A threonine, set between a proline and an asparagine in a helix, marked one face of the target, a DUF433 domain-containing protein from Actinomycetota.

Target sequence: MSTHSGSIQRSFRLSRRTADLLDEASDASGETRNALTDRLLGEAVRTDRHPLIRFRSSEDGRREPWLIGTRLRVRQVITTVRAHGGDIDIASEYLGTAPTNVRAAVDYVADFGDEIERDIERAHEIERREKERWERGRAALT

The starting design was an 84-residue minibinder with no reliable placement on that target.

Starting sequence: MSREEREERVAEFAEELAREFFEEFKAEGGSSLEDWYALRREYARAAARRFDEEYGDEFDEDDKDEFLALFDERLYQLVEEYAR

Structure prediction before any mutation:
Amino acid sequence: MSTHSGSIQRSFRLSRRTADLLDEASDASGETRNALTDRLLGEAVRTDRHPLIRFRSSEDGRREPWLIGTRLRVRQVITTVRAHGGDIDIASEYLGTAPTNVRAAVDYVADFGDEIERDIERAHEIERREKERWERGRAALT
Amino acid sequence: MSREEREERVAEFAEELAREFFEEFKAEGGSSLEDWYALRREYARAAARRFDEEYGDEFDEDDKDEFLALFDERLYQLVEEYAR
């Protein structure tokens, strides 16, 4: 008998309509029902707790939290706040967004900081790889 | 209903609820931005429920998101002005 540290089983009874919607979404996206349920439920719980945050797909295809009504990802706001010594007002001016939006991102990180750190690291790795690819392409032109 | 008409109704309801919740904030003894930040998520959840109760399925999720963003920003402005 093995215990899977990264997942556990829970059983739920769903209304017929909800179950049908889940099946349709699974078929349309190509995700298994388990993967889709885990993602949708996880995002919903986070959004319920942080109603000014929405999950959207980024350019790399991953889902990450965004500030509602903006084009700012939580990771972008946090990186900017850090770059300005933790000053929310300076970060909000730099980003062109209200201080209340910056505070919403900080509030989210208070609950989900480890996830945002992973988002930041992934964004850095993607940027590094794209820069290297661009430079190789330009070098080939000589 | 046209996109402009939907946007106008969303903005009007956001303003209406922001003013209503600002009066509730004051009635409960709120006086500072710090007081409001402590209640911000609760107000946003309540506003989302009020939107669903008022409109049901009449608007889509993008309209509801716009409503919440407008509501939150307007309530912040009212509290900020009051707290000065």

Each mutant was made from the best binder so far, called the template, and mutation positions refer to the binder. All structures and binding outcomes here came from computation, and none was measured.

The first mutant changed R to T at position 40 and L to H at position 68, and with both in place the binder was predicted to underperform the template. The positions lay on the binder's second and third helices, respectively. Neither design docked convincingly, so contacts could not explain the decline.

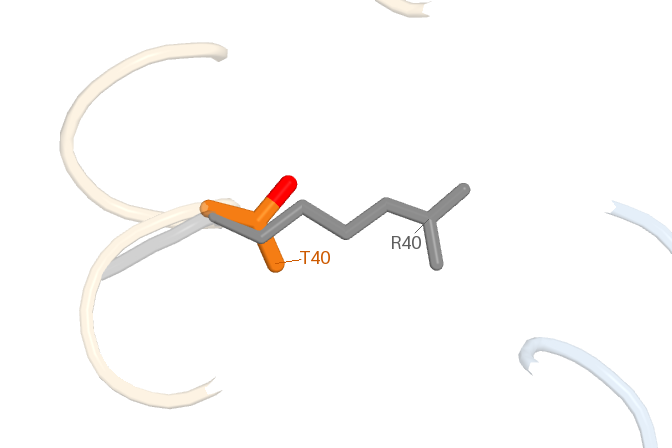
R to T at position 40, with the old binder overlaid on the new pose, the old side chain gray and the new one orange; target residues, blue in close-ups, were too distant to draw. Each close-up shows one of several predicted models, with close polar atoms joined by dashes; a bond that most other predictions lack is treated as absent in the text.

For Y to H at position 37 with R to Y at position 45, computed affinity declined relative to the template. Both mutations were on the second helix, and the binder still lacked a dependable pose to interpret.

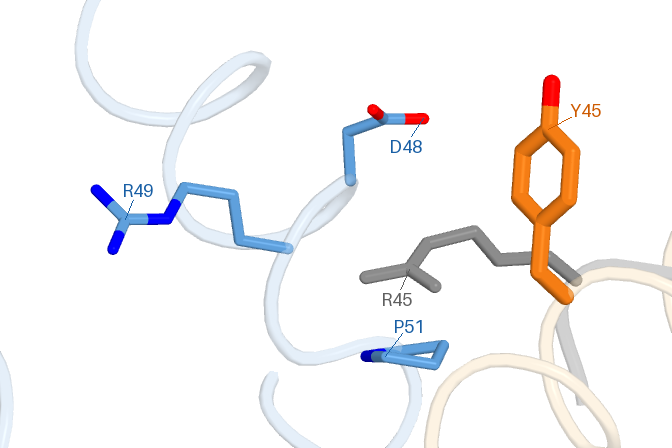
R to Y at position 45, beside target D48, R49 and P51.

The binder bearing D to H at position 65 and Y to V at position 76 was expected to stick to the target worse than the template. These third-helix mutations also left the placement unresolved, and the starting design was retained.

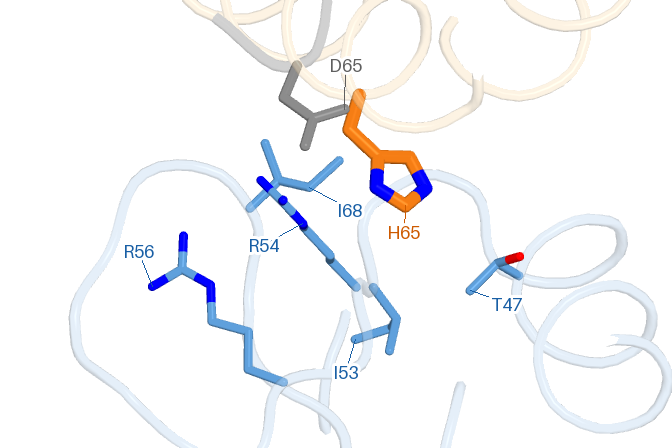
D to H at position 65, with target R54, R56 and I68 among its neighbours.

With E to N at position 73, the binder was predicted to outbind the template. It now adopted a defined pose, in which its N73 lightly brushed target A98 and T100. So little contact suggested that removing the negative charge mattered more than anything the amide added. This mutant became the template.

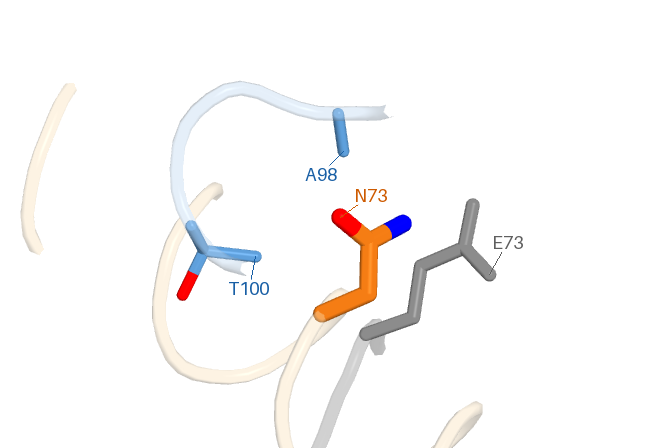
E to N at position 73, near target A98 and T100.

After R to F at position 45 and Y to N at position 76, modelled affinity fell far below the template's. Binder R45 had hydrogen-bonded to the backbone of target D48 and R49 and rested on P51, while binder Y76 had covered target T100. Phenylalanine could not donate those bonds and asparagine offered less surface, so either could have explained why the pose became uncertain.

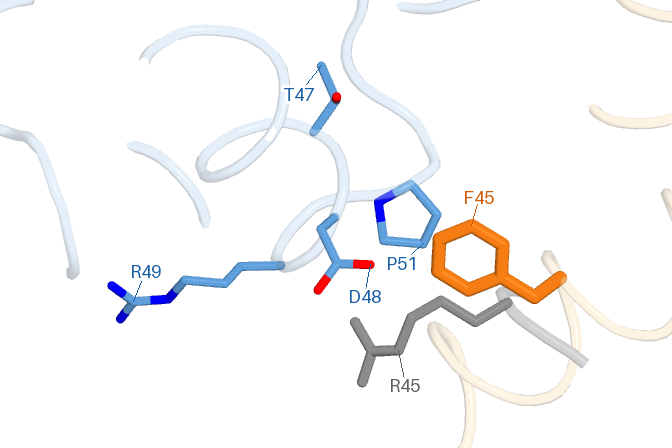
R to F at position 45, beside target T47, D48, R49 and P51.

The mutant carrying A to V at position 69 and Y to H at position 76 was predicted to hold the target far worse than the template. Binder A69 had touched target I68 and binder Y76 had lain against target T100, but no reliable docking survived. A second setback involving Y76 suggested that its large ring mattered, although neither mutant isolated it.

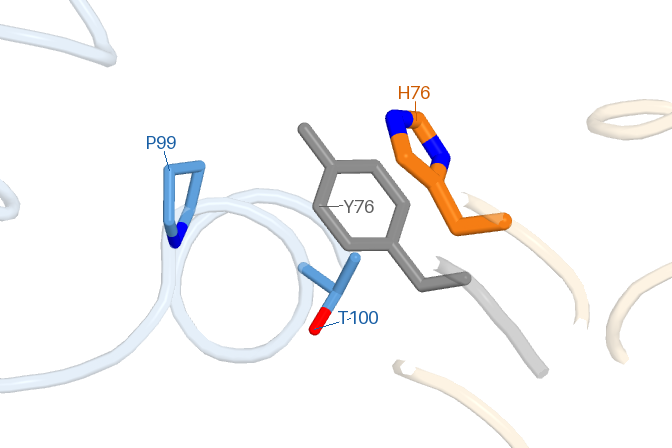
Y to H at position 76, near target P99 and T100.

With A to Y at position 69, the binder appeared in the model to outbind the template. Alanine had reached only target I68, whereas tyrosine spread along the target loop at I68, G69 and T70. The broad ring probably suited the open surface around the glycine. Binder N73 also gained a hydrogen bond to target N101, and the mutation was kept.

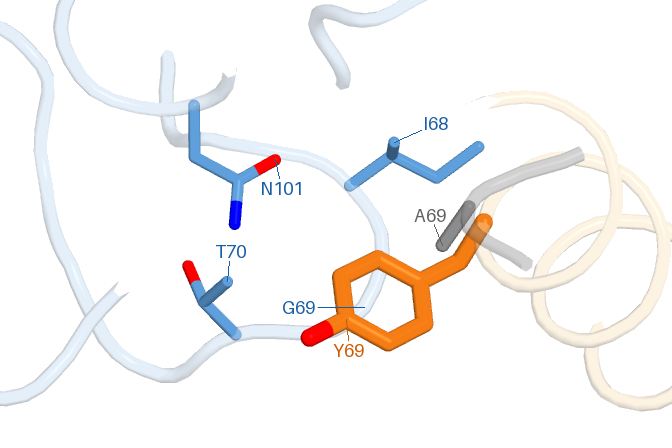
A to Y at position 69, with target I68, G69, T70 and N101.

For R to Q at position 40 with D to E at position 65, computed affinity dropped steeply relative to the template. Binder R40 had packed against target L52 and T100, hydrogen-bonding to the threonine's backbone and side chain. Binder D65 had formed a salt bridge with target R54 and touched I68. The mutant could not be placed with confidence, leaving the responsible mutation unclear.

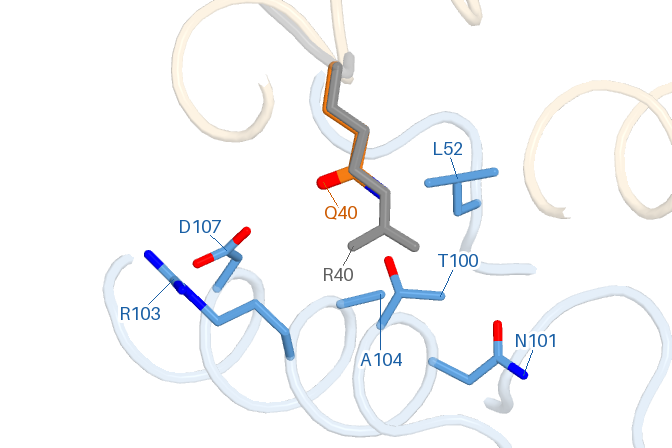
R to Q at position 40, overlaid on the earlier pose near target L52, T100 and their neighbours.

The binder bearing D to E at position 65 and E to A at position 66 was expected to stick better than the template. Its E65 gave up target I68 but formed salt bridges with both target R54 and R56, plausibly through its longer reach. Position 66 made no lasting contact before or after. Binder Y37 gained a hydrogen bond to target T100, and binder L68 came off target I68. Both mutations were carried forward, their contributions unseparated.

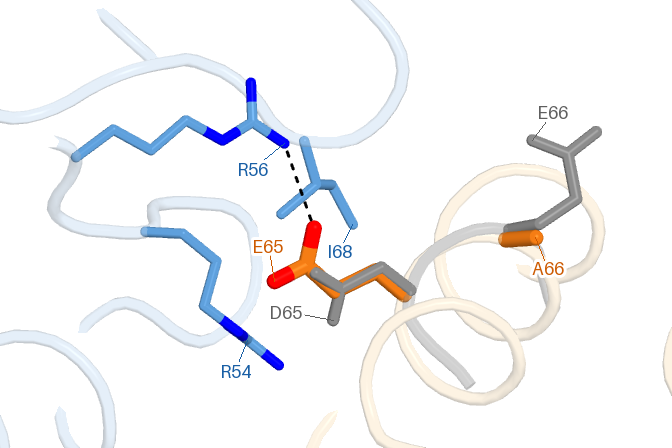
D to E at position 65 and E to A at position 66, with target R54, R56 and I68.

With Y to I at position 37, the binder was predicted to underperform the template by a wide margin. Binder Y37 had lain across target T100 and R103 and hydrogen-bonded to the threonine. The shorter, branched isoleucine probably could not span that surface, and the binder lost its defined pose.

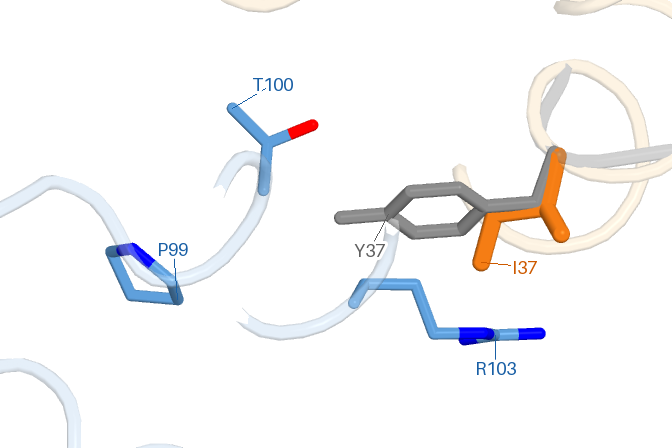
Y to I at position 37, overlaid on the earlier pose beside target P99, T100 and R103.

When R to Q at position 40 was paired with D to N at position 72, affinity in silico improved over the template. Binder Q40 kept both hydrogen bonds to target T100 and the packing against L52. Binder N72 stayed against target L52 and added its own bond to T100.

Elsewhere, binder R45 gained a salt bridge to target D48, and binder E65 and L68 settled against target I68 and P51, respectively. Binder Y37 lost its hydrogen bond, and binder R41 lost its contact with target P51 and its salt bridge to target D111. Q40 had fared badly in an earlier combination, so its effect seemed to depend on context, perhaps on removing a positive and a negative charge together. This mutant became the template.

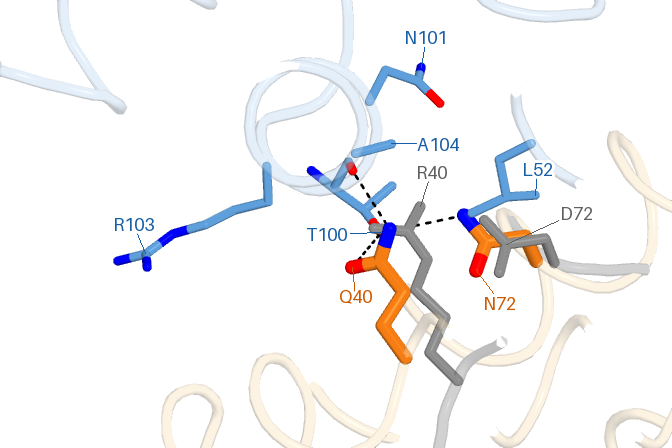
R to Q at position 40 and D to N at position 72, around target L52, T100 and N101.

The binder carrying Y to F at position 37 was predicted to stick about as well as the template. Phenylalanine lay on target T100 and R103 just as tyrosine had. Taken with the isoleucine result, this suggested that the ring mattered and the hydroxyl was dispensable. The template kept Y37.

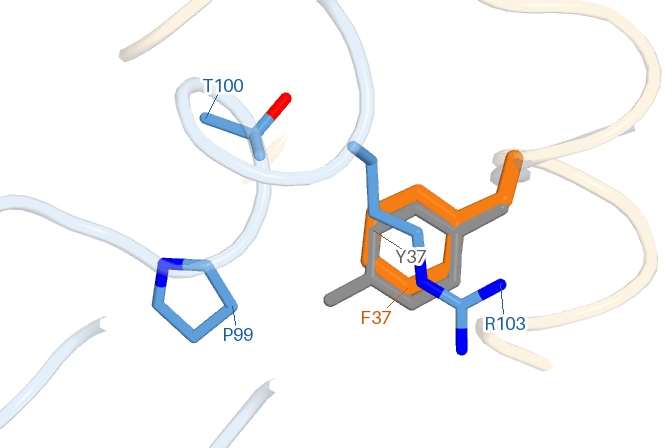
Y to F at position 37, beside target P99, T100 and R103.

With R to Q at position 45, the binder appeared to roughly match the template in predicted affinity. Glutamine lost the salt bridge to target D48, but hydrogen-bonded to the backbone of target D48 and R49 and still met P51. Binder W36 gained a bond to target T100, and binder A44 reached target P51. A hydrogen-bond donor without the charge seemed sufficient here, but the mutation was not adopted.

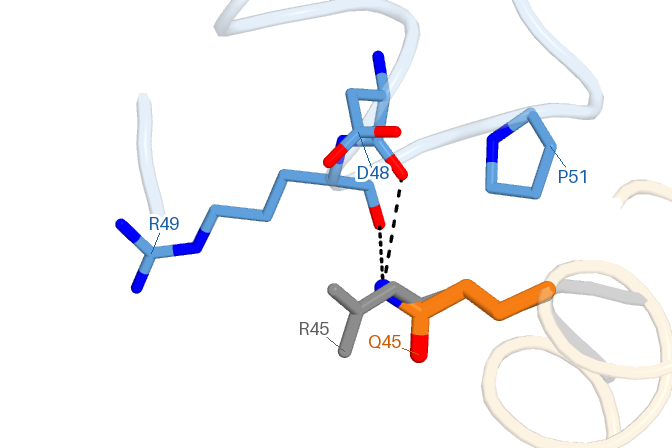
R to Q at position 45, beside target D48, R49 and P51.

For E to F at position 61 with L to K at position 68, modelled affinity declined sharply from the template's. Binder E61 had only grazed target R54, while binder L68 had sat against target P51. A charge at that nonpolar contact was a plausible reason why docking became unreliable, though the mutation at 61 could not be excluded.

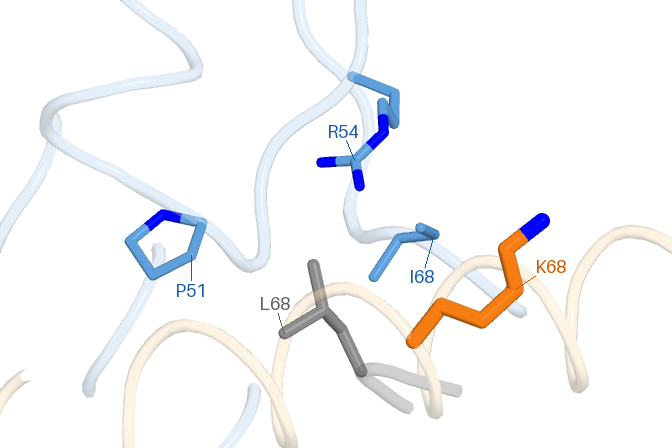
L to K at position 68, near target P51, R54 and I68.

The binder bearing Q to S at position 40 and L to D at position 68 was expected to stick far worse than the template. It had no trustworthy pose. Serine may have been too short to reproduce glutamine's bonds to target T100, and aspartate was probably a poor partner for the ring of target P51.

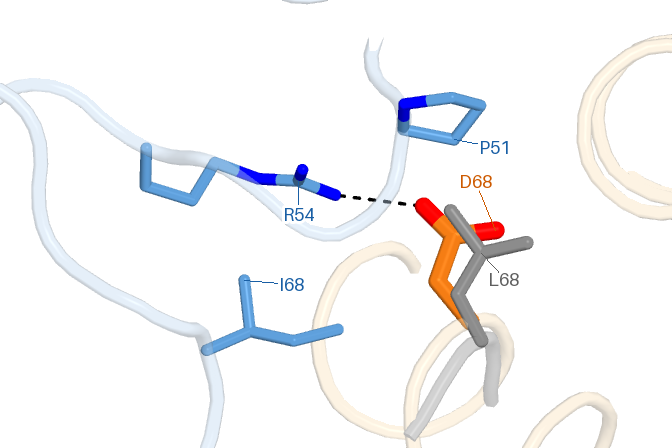
L to D at position 68, near target P51, R54 and I68.

With Y to F at position 37 and N to E at position 73, the binder was predicted to underperform the template. Contacts hardly explained it: binder F37 still covered target T100 and R103, position 73 still skimmed target A98, T100 and N101, and binder A44 gained contact with target P51. Since F37 alone had made little difference, the restored glutamate was the likely cause.

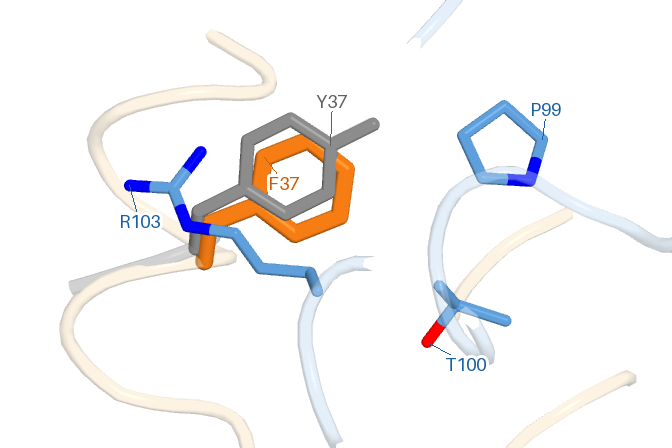
Y to F at position 37 in the double mutant, with target P99, T100 and R103.

After Y to L at position 43 and F to W at position 71, computed affinity improved over the template. Neither position touched the target consistently, before or after. However, binder W36 gained a hydrogen bond to target T100, binder A44 met target P51, and binder N72 packed against target T100. The pair may have adjusted how the binder's helices fitted together, and both mutations were kept.

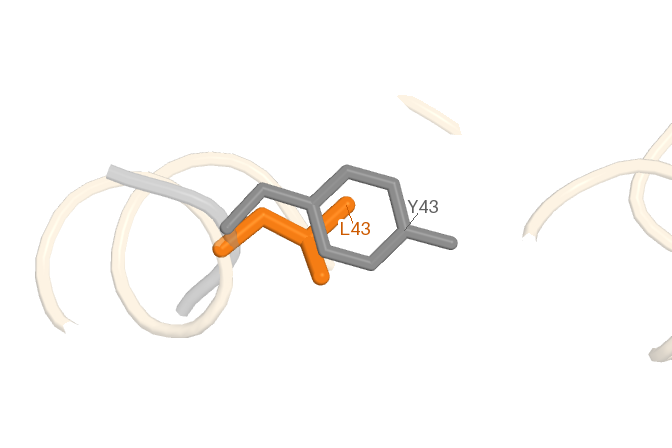
Y to L at position 43, with no target residue near enough to draw.

That mutant was the best design overall and was predicted to bind far better than the start, with a confidently modelled interface. Its new residues were Q40, L43, E65, A66, Y69, W71, N72 and N73.

Final sequence: MSREEREERVAEFAEELAREFFEEFKAEGGSSLEDWYALQRELARAAARRFDEEYGDEFDEDDKEAFLYLWNNRLYQLVEEYAR

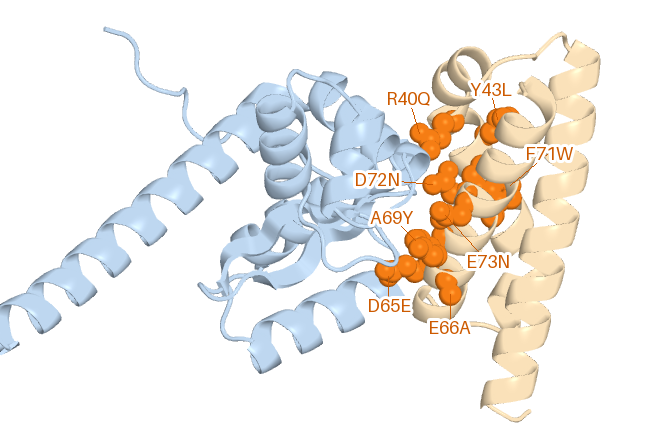
The final complex, with the target pale blue, the binder pale orange and side chains that differed from the start as orange spheres.

Overall, the predictions favored a binder whose second and third helices surrounded target T100 with neutral hydrogen-bonding groups and aromatic rings. Binder W36, Q40 and N72 bonded to that threonine, and binder N72 and N73 bonded to target N101. Rings at binder positions 37 and 76 covered the same patch, with either Y or F serving at 37.

Nearby, the favored design laid nonpolar A44 and L68 against target P51, and a long donor, R or Q, at position 45 against the backbone of target D48. Charges paired at the flanks, binder R41 with target D107 and binder E65 with target R56. Tyrosine was preferred to alanine at position 69, over the target's I68 and G69 loop.

The predictions most clearly disfavored isoleucine in place of the ring at binder position 37 and glutamate at 73. On the weaker evidence of double mutants, they also argued against polar or charged residues at 68, aromatics at 45, short hydroxyl side chains at 40 and smaller replacements for the tyrosine at 76.